Interviewer: How does a nanobody grip a helical surface where oily phenylalanines and leucines lie among charged glutamates and lysines? That is the problem posed by our target, a DUF4351 domain-containing protein from Moorena, possibly just one domain of it.

The target sequence is: MPLISRVEERAMKRALEKGFEQGFQQGLQQAFQEAVVKILQNQFESVSPELVAAINAIEDISVLKQLIDNSLESNSLEEFEQLLAQHHS

The starting nanobody is: QVKLEESGGGLVQAGRSLRLSCAASEHLYSIDYMGWFRQAPGKERESVAVIAIGYDITSYADSVKGRFTISRDNAKKTLYLQMNSLKPEDTAVYYCAAFNESRGGQSSWGQGTQVTVSS

Designer: It has to bury the oily groups while leaving the charges water or a partner. Every structure and outcome here is computed, with no measurement behind it. Numbering runs sequentially along each chain, without an antibody scheme. All substitutions are in the binder, and each trial is compared with the best design so far, the reference.

Interviewer: How does changing methionine 34 to threonine and serine 107 to glutamate alter the interaction?

Designer: The predicted interaction is essentially unaltered, so the starting design remains the reference. In CDR1, either residue at 34 only grazes target Phe24. In CDR3, Ser107 rests against target Phe20, while glutamate finds no stable partner, so that contact seems dispensable.

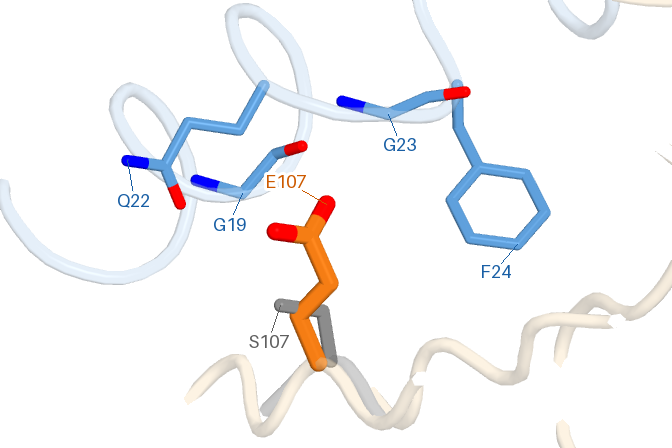
Serine 107 to glutamate near target Gln22, Gly23 and Phe24, with the old side chain gray, the new one orange and target residues blue. Dashes in these pictures mark polar contacts in a single prediction; a bond that most other predictions lack is treated as absent in the text.

Interviewer: Is binding gained or reduced with tyrosine 33 to isoleucine, tyrosine 55 to asparagine, threonine 58 to serine and serine 59 to lysine?

Designer: Reduced, in the prediction, and no reliable pose emerges. Binder Tyr33 in CDR1 normally lies against target Phe24, Leu28 and Phe32 and hydrogen-bonds to target Lys65. In CDR2, Tyr55 covers target Phe32 and Ile68, and Ser59 bonds to the backbone of target Gly27. Losing both rings plausibly hurts, but the effects can't be separated.

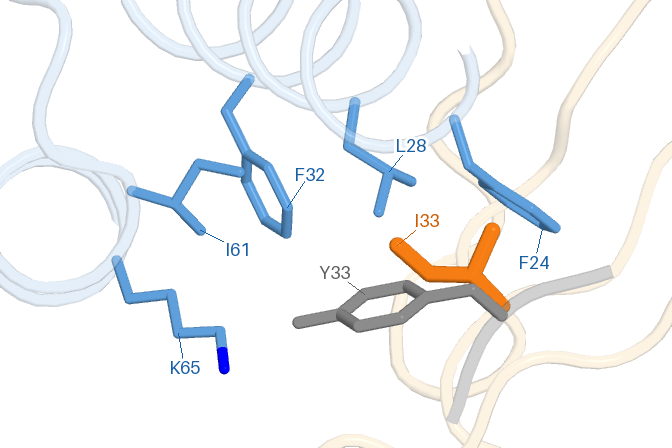
Tyrosine 33 to isoleucine, overlaid on the reference pose, near target Phe24, Leu28, Phe32 and Lys65.

Interviewer: Would I regret ordering glycine 35 to tryptophan with isoleucine 57 to valine?

Designer: Probably; predicted binding gets worse, and the placement becomes uncertain. Binder Gly35 sits at the edge of target Phe24, where a bulky indole may not fit. Binder Ile57 contacts target Ala31, Phe32 and Ala35, and valine trims it by just one carbon.

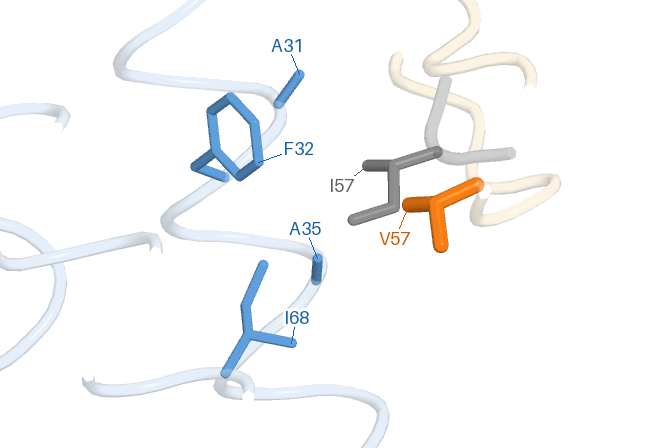
Isoleucine 57 to valine near target Ala31, Phe32 and Ala35.

Interviewer: What do tyrosine 33 to histidine and tyrosine 55 to histidine do to the interaction?

Designer: The modelled interaction is diminished, with no dependable pose. Histidine keeps a ring but is smaller and more polar, so it may cover the oily patch around target Phe32 poorly. Either substitution could be responsible.

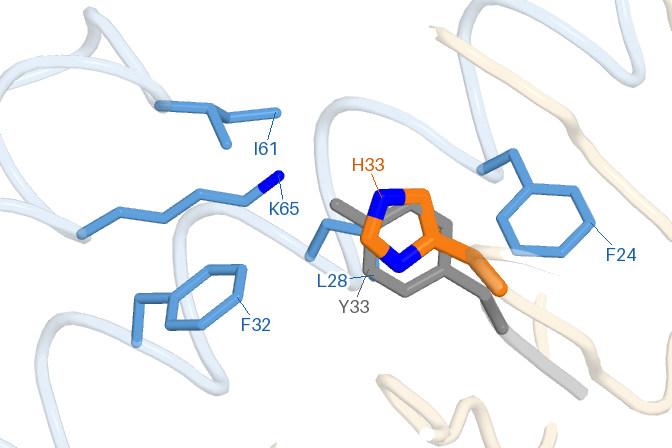
Tyrosine 33 to histidine near target Phe24, Leu28, Phe32 and Lys65.

Interviewer: Do we gain or lose with tyrosine 33 to tryptophan, tyrosine 55 to arginine, threonine 58 to proline and serine 59 to lysine?

Designer: We lose predicted binding, and the binder has no settled position. Tryptophan lacks the hydroxyl that Tyr33 offers target Lys65, arginine brings positive charge near that lysine, and proline constrains the backbone. Any of these might contribute, as might replacing the small Ser59.

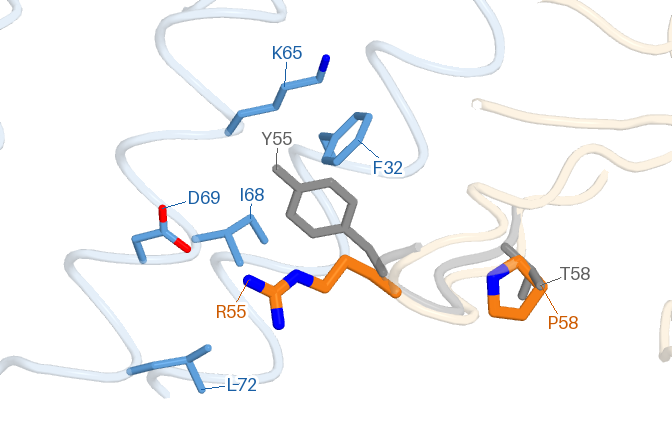
Tyrosine 55 to arginine and threonine 58 to proline, overlaid on the reference pose, near target Phe32, Lys65 and Ile68.

Interviewer: Are methionine 34 to leucine and glycine 105 to tyrosine an order I'd regret?

Designer: No, predicted binding improves, and this becomes the reference. Leu34 brushes target Phe24 just as methionine does. In CDR3, position 105 trades a faint contact with target Glu21 for faint ones with Leu16 and Gly19. These contacts hardly explain the gain, though replacing glycine might steady the loop.

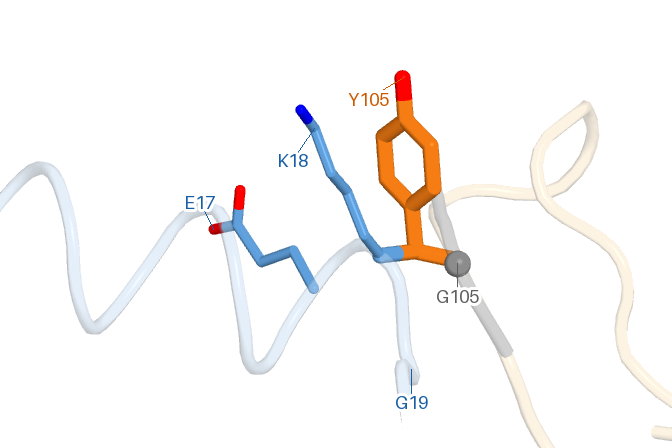
Glycine 105 to tyrosine near target Glu17, Lys18 and Gly19.

Interviewer: Tell me how glutamate 101 to serine and glutamine 106 to lysine affect the interaction.

Designer: The computed interaction is greatly diminished, leaving no trustworthy pose. Glu101 in CDR3 forms a salt bridge with target Lys65, which serine cannot reproduce. Binder Gln106 has no lasting target contact, so I suspect the missing bridge, although the added positive charge could also matter.

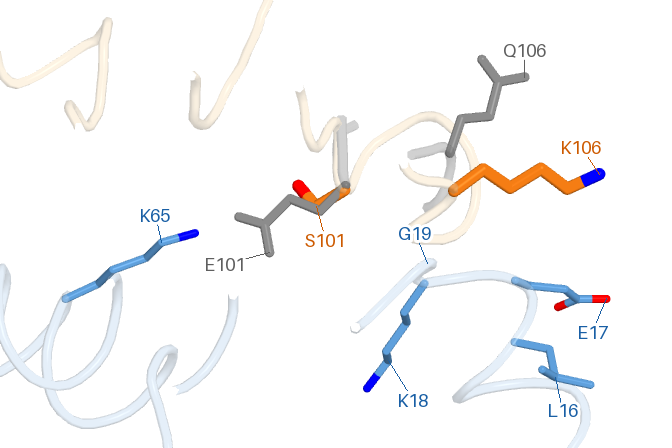
Glutamate 101 to serine and glutamine 106 to lysine, overlaid on the reference pose, with target Leu16 through Gly19 and Lys65.

Interviewer: Is binding gained or reduced with phenylalanine 99 to leucine and serine 107 to alanine?

Designer: Gained, by prediction, and both go into the reference. Leu99 keeps phenylalanine's contacts with target Phe20 and Phe24 but gives up Gly19. Where Ser107 only skims target Glu21, Ala107 makes a backbone hydrogen bond to it and meets target Phe24. Together, the smaller side chains may let CDR3 settle closer.

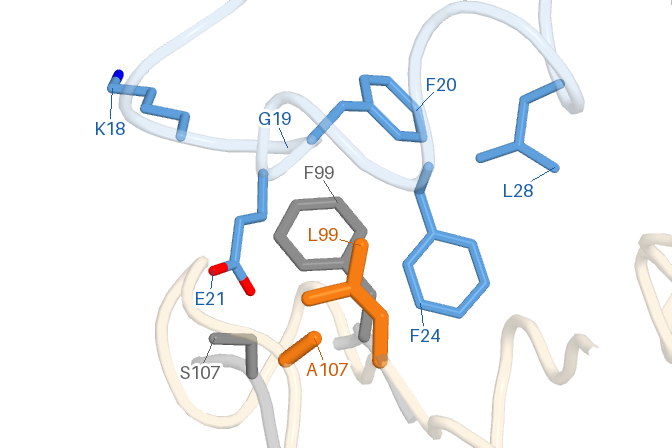
Phenylalanine 99 to leucine and serine 107 to alanine near target Phe20, Glu21 and Phe24.

Interviewer: Would I regret tyrosine 33 to phenylalanine with alanine 97 to threonine?

Designer: Probably; predicted binding gets much worse, and no convincing pose remains. Phenylalanine lacks the hydroxyl that bonds to target Lys65. Binder Ala97 sits against target Phe24, where a branched, polar threonine may crowd the ring. Both explanations are plausible.

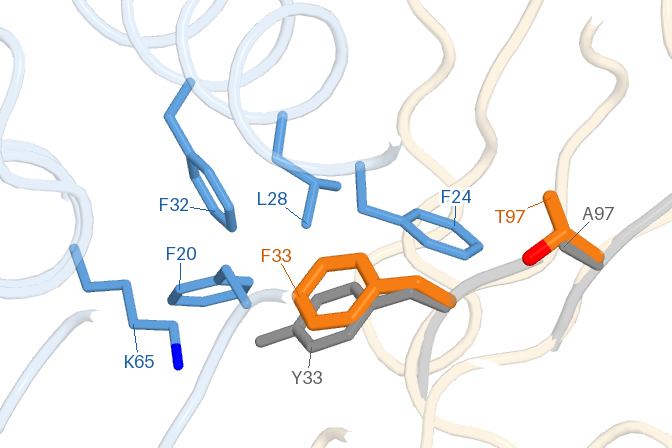
Tyrosine 33 to phenylalanine and alanine 97 to threonine, overlaid on the reference pose, near target Phe20, Phe24 and Lys65.

Interviewer: How do tyrosine 55 to phenylalanine and isoleucine 57 to valine change the interaction?

Designer: They leave it about the same in the model, so neither is kept. Phe55 still lies against target Phe32 and Lys65, suggesting that this position needs no hydroxyl. Val57 retains target Ala31, Phe32 and Ala35. That tolerance points toward Trp35 as the earlier problem.

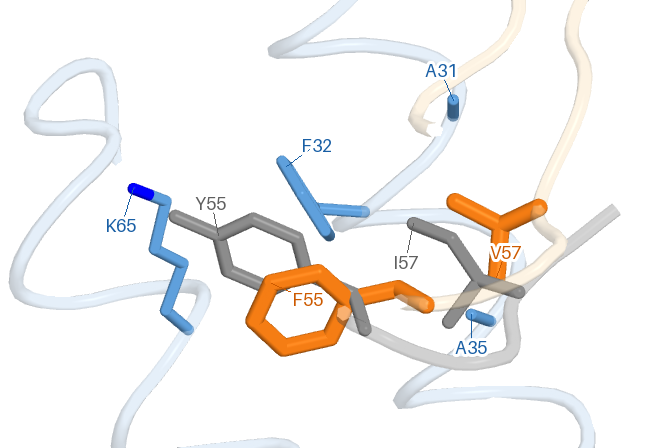
Isoleucine 57 to valine and tyrosine 55 to phenylalanine near target Ala31, Phe32, Ala35 and Lys65.

Interviewer: Is anything gained or lost with leucine 34 to isoleucine and tyrosine 105 to arginine?

Designer: Neither; predicted binding is about unchanged, and the reference stands. Position 34 stays marginal to target Phe24. Tyr105, which in this reference leans on target Lys18 and Gly19, gives way to an arginine that just reaches target Glu21. The tyrosine's packing appears replaceable.

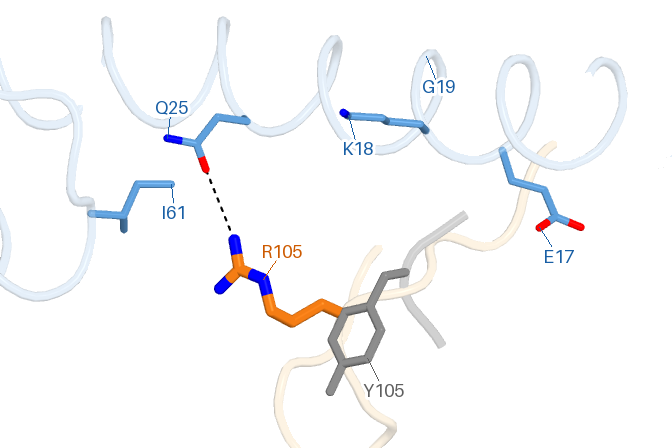
Tyrosine 105 to arginine near target Glu17, Lys18, Gly19 and Gln25.

Interviewer: Would I regret ordering tyrosine 29 to aspartate, isoleucine 57 to valine, threonine 58 to serine and tyrosine 105 to arginine?

Designer: No, predicted binding improves greatly, and all four enter the reference. Their own contacts explain little. Position 29 has no consistent target contact before or after, positions 57 and 58 keep their partners, and Arg105 only brushes target Glu21 and Gln25. Elsewhere, binder Phe37, Tyr95 and Ala97 gain packing against target Phe20, which suggests better overall seating. No single substitution can take the credit.

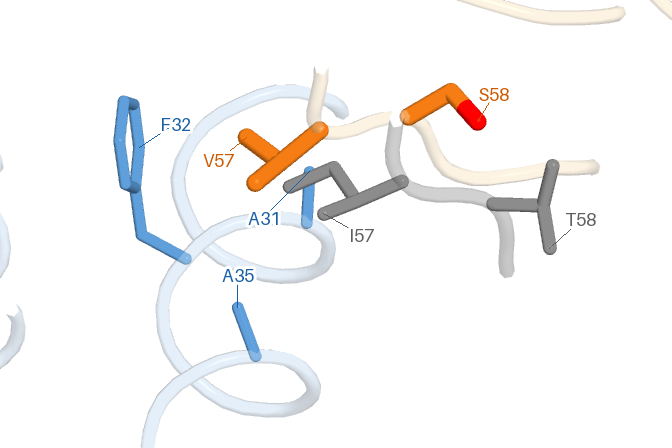
Isoleucine 57 to valine and threonine 58 to serine near target Ala31, Phe32 and Ala35.

Interviewer: What happens to the interaction with alanine 52 to glutamine and arginine 105 to histidine?

Designer: It is sharply diminished in the prediction, with no clear pose. Ala52 in CDR2 puts its methyl against target Phe32, a spot that may have no room for a long, polar glutamine. Arg105 has only light contacts, but its replacement could contribute.

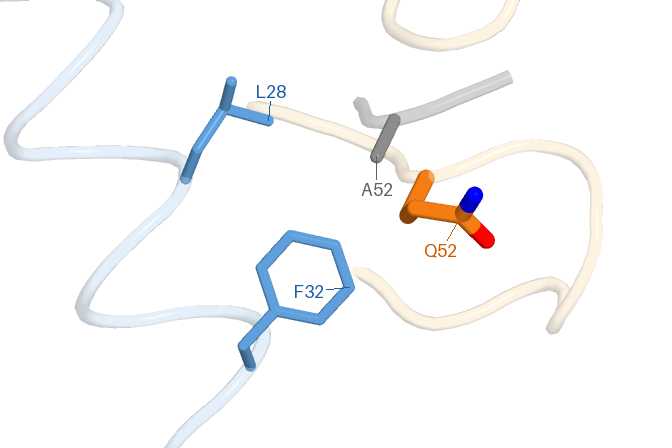
Alanine 52 to glutamine near target Leu28 and Phe32.

Interviewer: Is binding gained or reduced with tyrosine 33 to aspartate and serine 59 to proline?

Designer: Greatly reduced, as modelled, and the pose is unresolved. Aspartate might attract target Lys65, but it puts a charge where a ring covers target Phe24 and Leu28. Proline, meanwhile, cannot donate a hydrogen bond to the backbone of target Gly27 as Ser59 can.

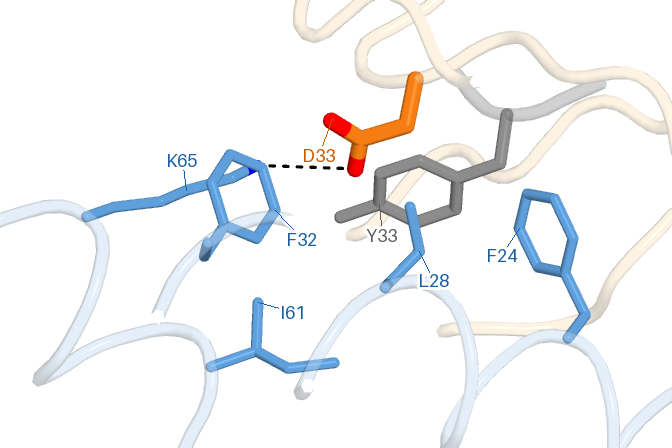
Tyrosine 33 to aspartate near target Phe24, Leu28, Phe32 and Lys65.

Interviewer: Is tyrosine 33 to phenylalanine with arginine 105 to asparagine something I'd regret?

Designer: Probably; expected binding gets much worse. Phe33 still packs against target Phe24 and Leu28, but the hydrogen bond to target Lys65 is gone. Asn105 keeps only a faint touch on target Glu21, and framework Trp109 loses target Glu17. Both trials with Phe33 fare very poorly, implicating the hydroxyl, though neither isolates it.

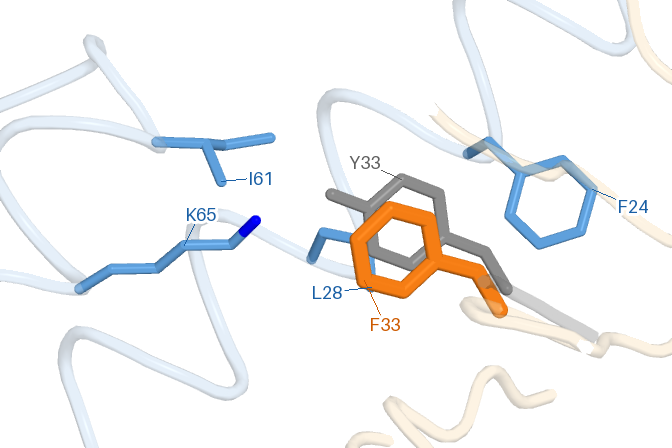
Tyrosine 33 to phenylalanine near target Phe24, Leu28 and Lys65.

Interviewer: How do serine 58 to tyrosine and serine 59 to glutamine alter the interaction?

Designer: The predicted interaction is strongly diminished. Tyr58 only grazes target Ala31. Gln59 hydrogen-bonds to target Gln30, replacing serine's bond to the Gly27 backbone. Binder Tyr60 also loses its backbone bond to target Gln30, while binder Phe37 and Ala97 lose target Phe20. The extra bulk may shift the whole binder, outweighing the new bond.

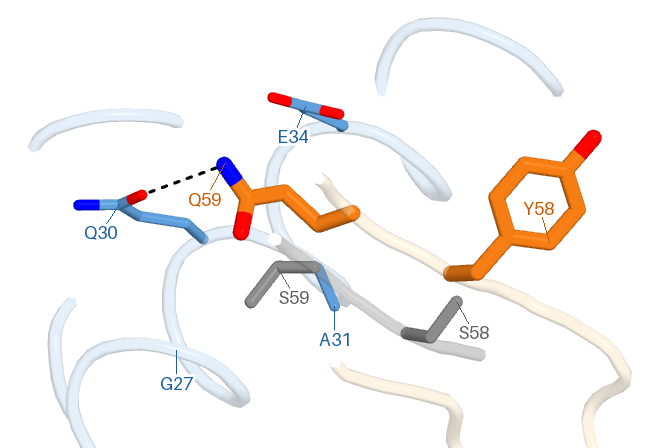
Serine 59 to glutamine and serine 58 to tyrosine near target Gly27, Gln30, Ala31 and Glu34.

Interviewer: Do we gain or lose with leucine 28 to isoleucine, valine 57 to isoleucine, serine 58 to threonine and leucine 99 to tyrosine?

Designer: We lose a great deal of predicted binding. Binder position 28 stays off the interface, 57 and 58 keep their partners, and Tyr99 meets target Phe24 as leucine does. Binder Ala52 does lose target Phe32, perhaps through crowding, but the contacts don't account for so large a drop.

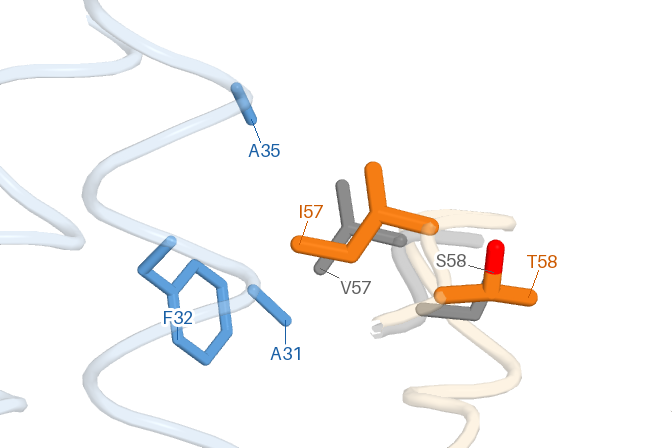
Valine 57 to isoleucine and serine 58 to threonine near target Ala31, Phe32 and Ala35.

Interviewer: Would I regret ordering tyrosine 55 to tryptophan with arginine 105 to asparagine?

Designer: Probably; computed binding gets worse. Trp55 keeps contact with target Phe32 and Lys65, and Asn105 loses arginine's light touch on target Gln25. The contacts leave the cause unclear, though giving up a positive charge near target Glu21 might cost something.

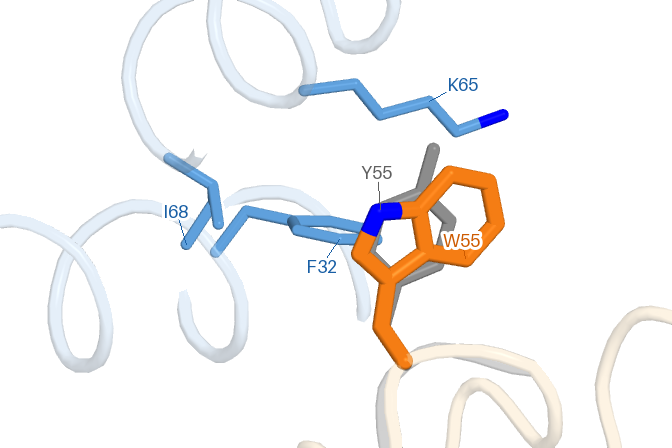
Tyrosine 55 to tryptophan near target Phe32, Lys65 and Ile68.

Interviewer: How do tyrosine 55 to asparagine and arginine 105 to serine affect the interaction?

Designer: The modelled interaction is greatly diminished, and no credible pose is found. Small, polar asparagine probably cannot cover target Phe32 as the ring does, which fits the other polar replacements at 55. Losing Arg105 may add to the damage.

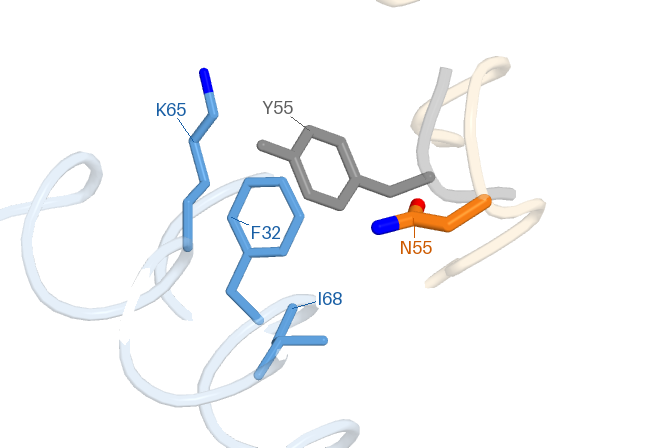
Tyrosine 55 to asparagine near target Phe32, Lys65 and Ile68.

Interviewer: Which design is best overall?

Designer: The reference carrying Asp29, Leu34, Val57, Ser58, Leu99, Arg105 and Ala107. It is predicted to bind far better than the start, with a confidently modelled interface.

Its sequence is: QVKLEESGGGLVQAGRSLRLSCAASEHLDSIDYLGWFRQAPGKERESVAVIAIGYDVSSYADSVKGRFTISRDNAKKTLYLQMNSLKPEDTAVYYCAALNESRGRQASWGQGTQVTVSS

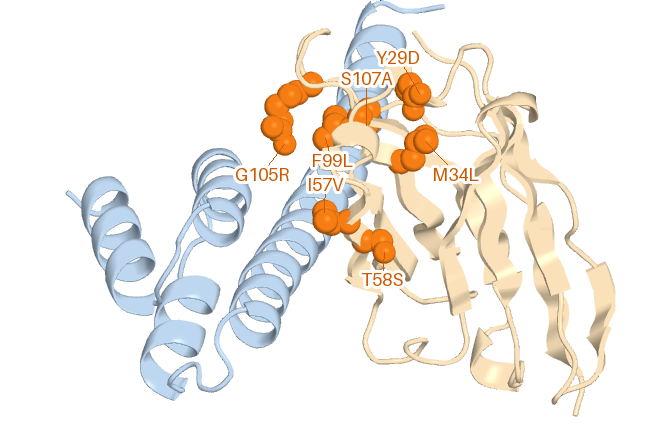
The whole final complex, with the target pale blue, the binder pale orange and side chains that differ from the start as orange spheres.

Interviewer: So what does this target want from a binder?

Designer: The predictions favor close nonpolar cover for target Phe20, Phe24, Leu28 and Phe32. The binder's framework supplies much of it through Phe37, Tyr95 and Trp109, joined by Val50, Ala97 and Leu99. Around target Phe32, they favor alanine at 52, tyrosine or phenylalanine at 55, and valine or isoleucine at 57.

They also favor polar partners at the edges. Binder Tyr33 combines packing with a hydrogen bond to target Lys65, and binder Glu101 pairs with that same lysine. Binder Ser59 bonds to the backbone of target Gly27, and the binder's own Lys65 pairs with target Glu34.

Since substitutions come in groups, the warnings are inferences. The predictions argue against replacing Tyr33 or Glu101, putting polar residues at 55, or adding bulk at 35, 52, 58, 59 or 97. They favor keeping those contacts and varying the positions around them.